Side-chain replacements in a minibinder against the fungal specific transcription protein

Target, the fungal specific transcription protein (possibly a single domain of it): MAHSYASEYPAGIDFDPAYKQFFEDFYATSDTPGAHDKYADNFTDDATLIMASKTAKGRDEIIALRHGMWEKVAARTHSPLKIFPAGAAGADEVMLYGVVAYTLKTGGQASVDWAARANLVKGDDGKVRMRYYQVYLVGFPPFPPLCLLEAVEVRSSCVREVWCAD

Starting minibinder: GMTDKQKVEEVRKVAVLFLRWFKEGGYSKKLRRKYAKELAEALMKRANEHDKPAAREAHELALKEVQ

Predicted complex (target, then binder):
């Protein structure tokens, strides 16, 4: 069965179909071993890529980071589950979350939950690229999601963040 | 690897980032609540799928390998 890179989008938010297609193509390219130049082509010349604790600015550093990401990884498959554009018309900024499944060269297999923020640009050549892409890797919590729900219930005068009990 | 408390803190940090995003991006209070709940449920589903010790250990090793 073929893998899908399609994402869900919130109802009622207008988001450019070219940007939707960009993300599908981007993650397909991201999962292609050795496609380092094609991967870097998804970024503007002045782009910032933040992969968790590592930062790459510009094409050469992005390609170098790309090589490092594959050093111990034999295969990866992204699922960009849901993409949240900014709510204004013409939105070119998003946050998104998803999962990535991968096989290590040592044979181990795992999944990692991630979140990301991206700023998109349409270049003069008509191509969509990212000027900014930041990925946050998410560990799996041992606790129920109720702590996240309580953090969402924000009162008008302050943000209430709930400490999850052990 | 990360302790369970550290993993919870990372999930909380990501949740806070989405909450700010929904607010700054013009999402109504109703939609912010809806989508934050959907995010929390998605993250817990993933945690439940990795309940076994071996899967949890592989997950932690994989996190180290992609850093």
């Amino acid at each position: 069965m073929a893998h899908s890179y399609a994402s869900e989008y919130p109802a009622g938010i207008d988001f450019d179909p070219a940007y939707k297609q960009f993300f599908e193509d981007f993650y397909a390219t991201s999962d292609t071993p050795g496609a380092h130049d094609k991967y870097a082509d998804n970024f503007t010349d002045d782009a910032t890529l933040i992969m968790a604790s590592k930062t790459a600015k510009g094409r050469d550093e992005i390609i170098a980071l790309r090589h490092g990401m594959w050093e111990k990884v034999a295969a990866r498959t992204h699922s960009p589950l849901k993409i949240f554009p900014a709510g204004a018309a013409g939105a070119d900024e998003v946050m998104l979350y998803g999962v990535v499944a991968y096989t290590l060269k040592t044979g181990g297999q795992a999944s990692v939950d991630w979140a990301a923020r991206a700023n998109l640009v349409k270049g003069d050549d008509g191509k969509v690229r990212m000027r900014y892409y930041q990925v946050y890797l998410v560990g799996f919590p041992p606790f129920p999601p109720l702590c996240l729900l309580e953090a969402v219930e924000v009162r008008s005068s302050c943000v209430r963040e709930v400490w999850c009990a052990d | 690897g990360m302790t369970d408390k550290q993993k919870v803190e990372e999930v909380r940090k990501v949740a806070v980032l989405f909450l700010r995003w929904f607010k700054e991006g013009g999402y109504s209070k109703k939609l912010r609540r809806k989508y934050a709940k959907e995010l929390a449920e998605a993250l817990m589903k993933r945690a439940n799928e990795h309940d076994k010790p071996a899967a949890r250990e592989a997950h932690e090793l994989a996190l180290k390998e992609v850093q």

All structures and effects here come from computed models and their interface scores, not from experiment.

1. The A62Q mutant scores below the starting sequence, which serves as the working design. A62 sits on the binder's third helix and rests against target Y102. With glutamine there, the binder cannot be placed on the target with confidence, so there are no new contacts to inspect. The longer, polar side chain may fit poorly where a methyl group sat, but that is an inference.

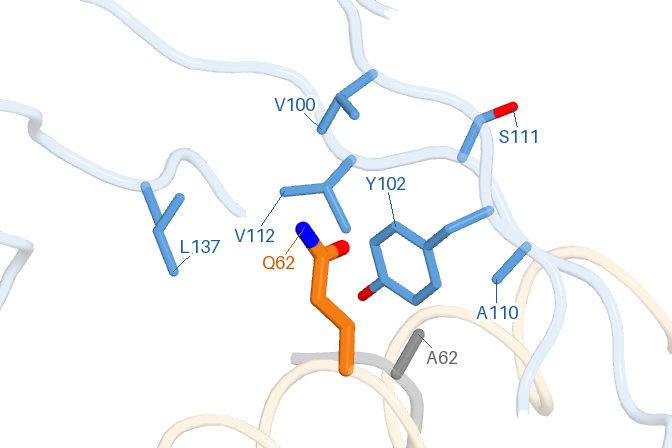
A62Q, laid onto the earlier design's pose near target Y102, V112 and L137, with the old side chain in gray, the new one in orange and target residues in blue. These views use one predicted model apiece and draw its polar contacts as dashes; only those that persist from model to model count as bonds in the text.

2. F22D/A62Q brings a large predicted loss, and neither replacement is kept. In the working design, F22 on helix 1 lies against target F84 and binder A62 meets target Y102, while the mutant has no reliable bound model. Since A62Q alone does less damage, the extra loss points to F22D, at least in this pairing. Aspartate would remove a ring-to-ring contact and put a charge beside a hydrophobic surface.

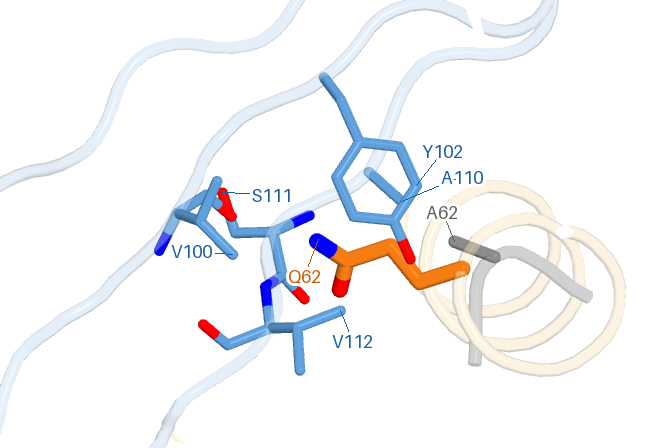
The A62Q replacement of the double mutant, overlaid on the earlier pose beside target V100, Y102 and V112.

3. F18V is predicted to be harmful, so the phenylalanine stays. From helix 1, binder F18 reaches across target strand residues F84, M95, L96, Y97 and A115. The placement of the valine mutant is too uncertain to interpret. Valine is also hydrophobic, but it is short and branched, and probably cannot cover this broad patch as a flat ring does.

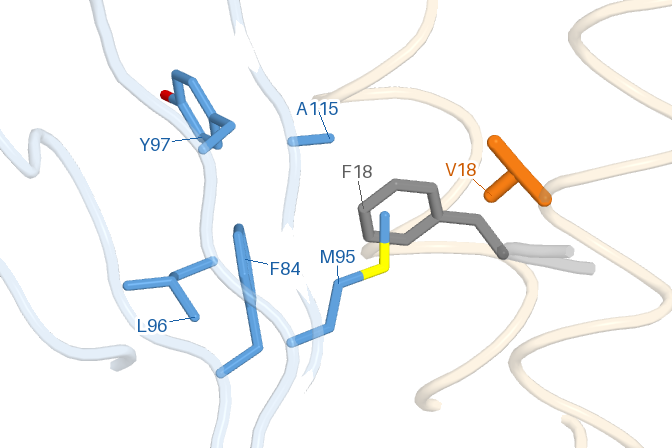
F18V with target F84, M95, L96, Y97 and A115.

4. Y35F/E38D is inferior by the score and is dropped. Both positions are on binder helix 2, where Y35 touches target P10, K82 and F84, and E38 forms a salt bridge with that same lysine. The mutant yields no trustworthy arrangement of the complex. Removing the tyrosine hydroxyl could matter, as could shortening the acid by one carbon, and this pair cannot tell the two effects apart.

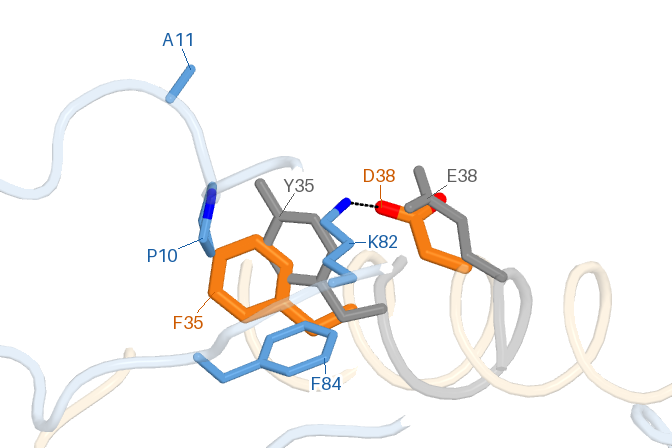
Y35F/E38D beside target P10, A11, K82 and F84.

5. E24R gives a predicted gain and enters the working design. The glutamate on binder helix 1 has no stable partner, whereas arginine forms a salt bridge with target E93. It also comes near target R117, a like charge, but the pairing with the acid apparently outweighs that cost. The binder shifts as well: its K7, M44 and D51 pick up target P141, L148 and P142, respectively, and its W21 leaves target R117. Some of the gain may come from this repositioning.

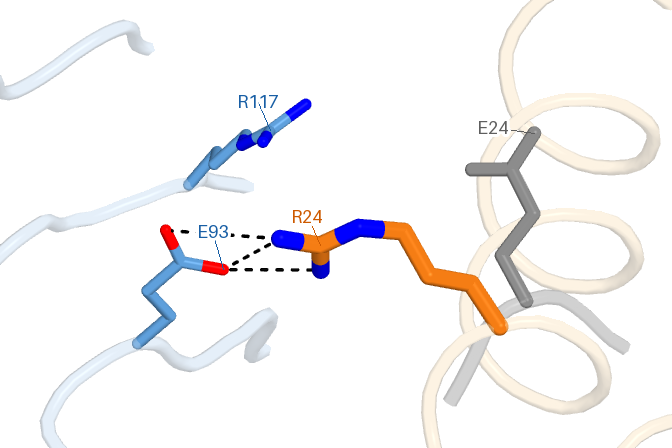
E24R with target E93 and R117.

6. With L39F, the binder scores below the working design, and leucine is retained. Either side chain at this helix 2 position contacts target Y97, so the ring finds no new partner. Elsewhere, binder M44 loses target L148 and binder L63 loses target L137. A plausible reading is that the bulkier, more rigid ring disturbs the fit of other parts of the binder.

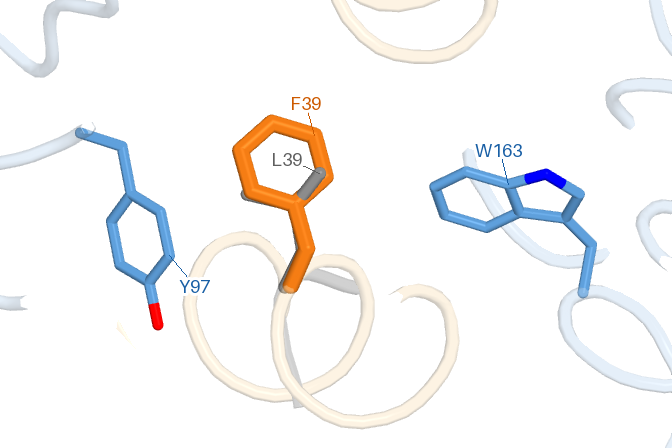
L39F near target Y97 and W163.

7. R32F is predicted to be damaging and is not carried forward. Neither arginine nor phenylalanine at this helix 2 site holds a lasting contact with the target, yet the binder changes position. Its Y27 gains a backbone hydrogen bond and packing at target G87, and its Y35 reaches target I13. In exchange, binder W21 loses target V94 and its hydrogen bond to the target F84 backbone, while binder L39 comes off target Y97. The harm therefore looks indirect.

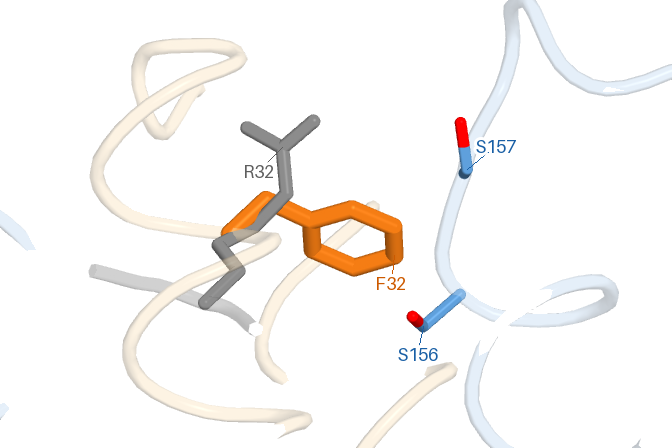
R32F with target S156 and S157.

8. A55I scores far above the working design and is carried forward with E24R. The alanine on binder helix 3 only grazes target Q109 and A110, whereas isoleucine settles against F140 in a target loop. The binder moves, so that its D51 also meets target F140, and its W21 trades a hydrogen bond to the target F84 backbone for packing against F84 and a hydrogen bond to target E93. Binder K7 and V11 let go of target P141 and L148, respectively. Covering an aromatic ring with a larger aliphatic side chain is a likely source of the gain, together with the altered fit.

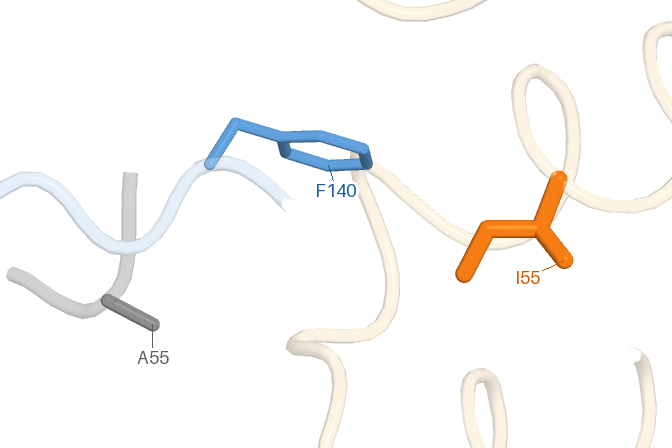
A55I and target F140, with the old binder laid onto the new pose.

9. G25W is predicted to be tolerated, scoring about level with the working design, which keeps its glycine. G25 on binder helix 1 makes a backbone-to-backbone hydrogen bond with target G87. Tryptophan instead spreads over target F84, P85, A86, E93, V94 and M95 and hydrogen bonds to E93. However, binder W21 gives up target F84, P85 and A86 while gaining R117. The two tryptophans seem to compete for one surface, which would explain why the new contacts bring no net benefit.

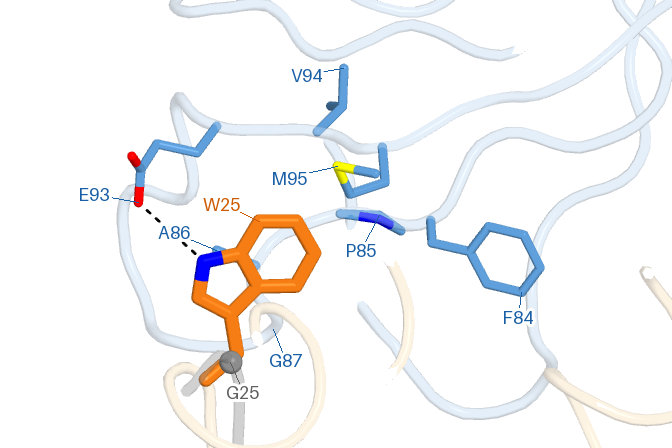
G25W among target F84, P85, A86, G87, E93, V94 and M95.

10. For F18H the predicted loss is large, and F18 stays. Of the target patch formed by F84, M95, L96, Y97 and A115, histidine touches only M95. The salt bridge from binder R24 to target E93, no longer steady in the working design, reappears without rescuing the mutant. Taken with F18V, this suggests that the site needs both size and hydrophobicity, since neither a small nonpolar group nor a polar ring will do.

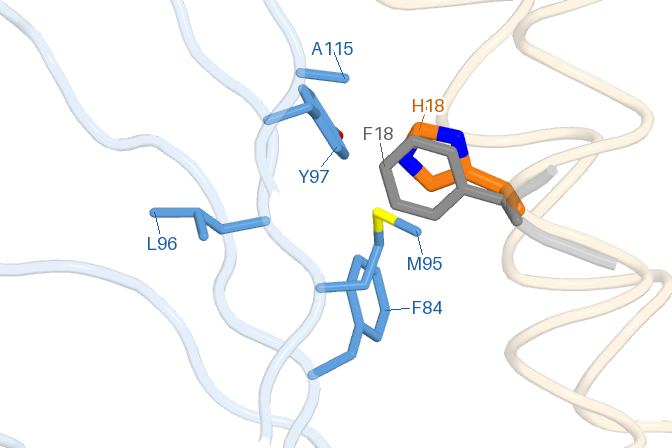
F18H shown with target F84, M95, L96, Y97 and A115.

11. The Y27F mutant is far inferior by the score and is set aside. Y27, in the loop after binder helix 1, lies against target I13 and F84 and hydrogen bonds to the backbone of target P85. Phenylalanine keeps only the I13 contact. The hydrogen bonds from binder W21 to target E93 and from binder G25 to target G87 also vanish, and binder W21 and R24 end up near target R117. As the replacement removes just a hydroxyl, that group probably anchors this whole corner of the interface.

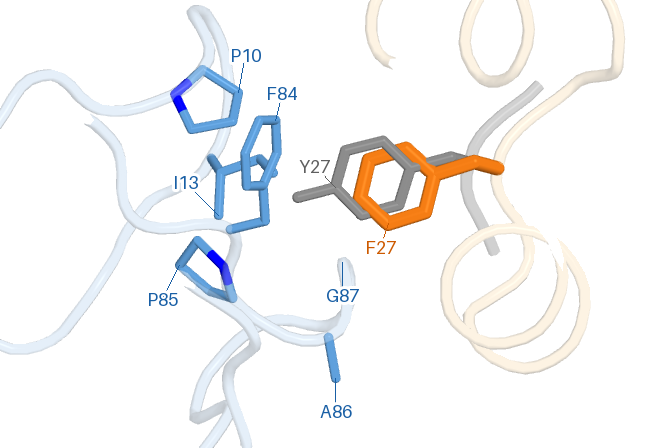
Y27F near target I13, F84, P85 and G87.

12. L39M is predicted to be harmless but no better, so the working design is unchanged. Methionine contacts target Y97 as leucine does, although binder F18 loses its own contact with that tyrosine. Set beside L39F, the result suggests that binder position 39 accepts a flexible side chain of about leucine's size more readily than an aromatic ring.

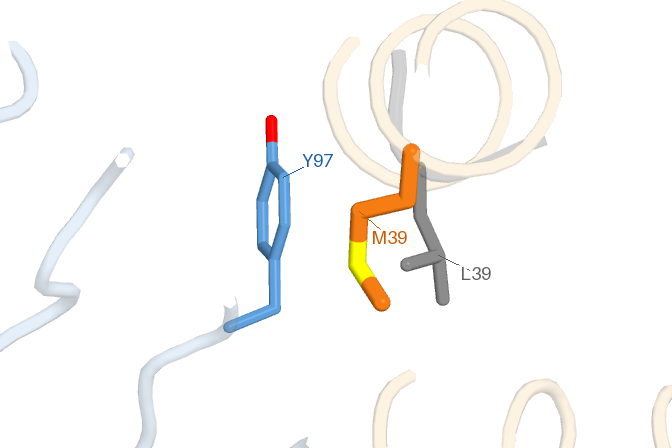
L39M next to target Y97.

13. W21K results in a predicted loss and is not kept. W21 on binder helix 1 covers target F84, P85, A86, E93, V94 and M95, with a hydrogen bond to E93. Lysine retains only E93 and M95, forming a salt bridge with the former while approaching the positive charge of target R117. The binder shifts and gains some contacts, such as its V14 with target Y136, but its F18, G25 and Y27 lose target Y97, G87 and F84, respectively. An ion pair seems a poor substitute for the broad face of the ring.

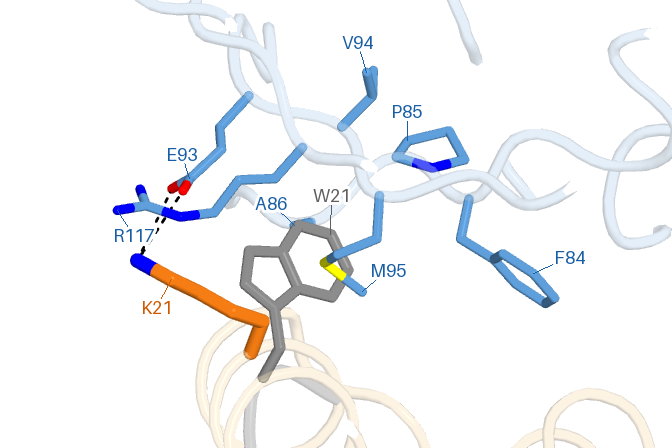
W21K with target F84, E93, M95 and R117.

14. L17E/G25I scores about the same as the working design, and neither replacement is adopted. On binder helix 1, glutamate at position 17 touches target Y136 as leucine did. Isoleucine at position 25 exchanges the backbone hydrogen bond with target G87 for contact with target A86. Binder R24 regains its salt bridge to target E93, and binder W21 loses target P85. Both positions may be permissive, as G25W suggests for one of them, though opposing effects could also cancel.

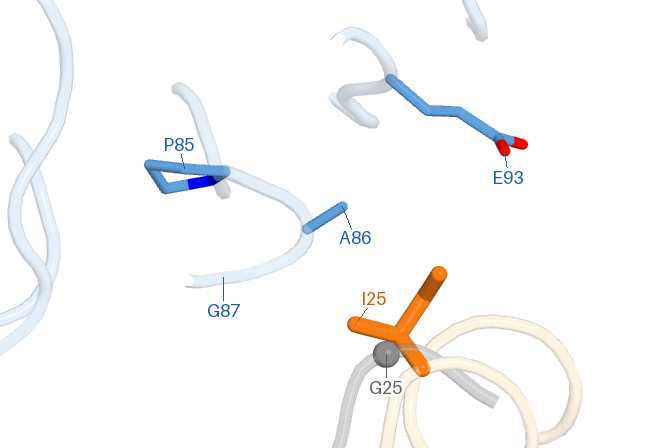
The G25I replacement beside target P85, A86, G87 and E93.

15. W21V scores below the working design and is discarded. Valine reaches only target M95 out of the surface that tryptophan covers. Binder V14, F22 and R24 gain contacts with target Y136, M95 and E93, respectively, while binder Y27 and Y35 lose target F84 and K82. With both lysine and valine falling short, the likely requirement at position 21 is a large, flat side chain.

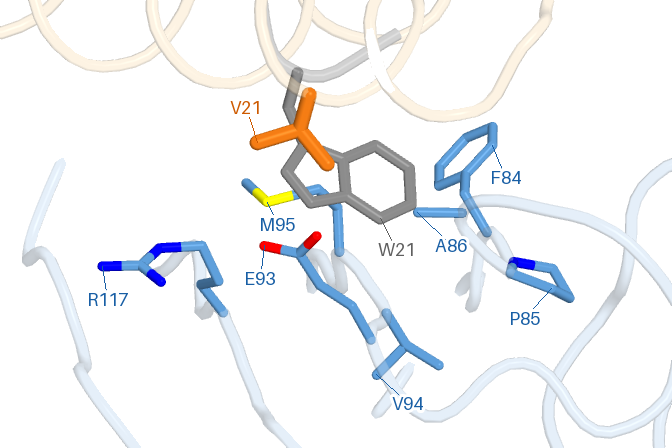
W21V near target F84, P85, A86, E93, V94 and M95.

16. E10R/W21F is predicted to be advantageous, and both replacements join the working design. E10 on binder helix 1 has no consistent target contact, but arginine lies along target L137 and V138 and hydrogen bonds to the backbone of target G139. Binder F21 covers the same target residues as the tryptophan, without the hydrogen bond to E93. That acid now pairs with binder R24, and binder V14 gains target Y136. The arginine may add grip while phenylalanine preserves the aromatic cover, but neither is tested alone, so the credit belongs to the pair.

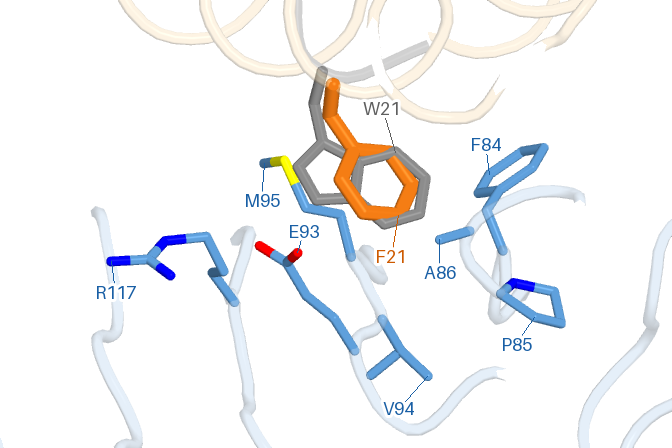
The W21F replacement with target F84, P85, A86, E93, V94 and M95.

The best design overall carries E10R/W21F/E24R/A55I. It scores far above the start, and its interface is predicted with confidence.

Final sequence: GMTDKQKVERVRKVAVLFLRFFKRGGYSKKLRRKYAKELAEALMKRANEHDKPAIREAHELALKEVQ

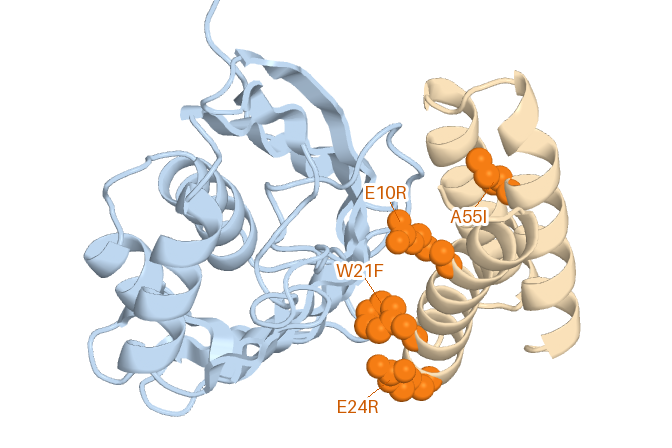
The whole final complex, with the target in pale blue, the binder in pale orange and the side chains that differ from the start as orange spheres.

The predictions favor a binder that lays aromatic rings over the target surface around F84, M95 and Y97. That means phenylalanine at binder position 18, tryptophan or phenylalanine at 21, and probably phenylalanine at 22. Binder position 27 needs tyrosine, whose hydroxyl appears to tie the loop to the target P85 backbone, and position 39 suits leucine or methionine against target Y97. A second hydrophobic site, target F140, favors isoleucine over alanine at binder position 55.

Around this core, the models favor arginine at binder position 24, facing target E93, and, in combination with F21, arginine at position 10 along target L137 to G139. Binder Y35 and E38 are best left together beside target K82. Enlarging binder G25 brings no predicted benefit. The binder replacements to avoid are small or polar side chains at 18 and 21, aspartate at 22, loss of the hydroxyl at 27, phenylalanine at 32 or 39, and glutamine at 62.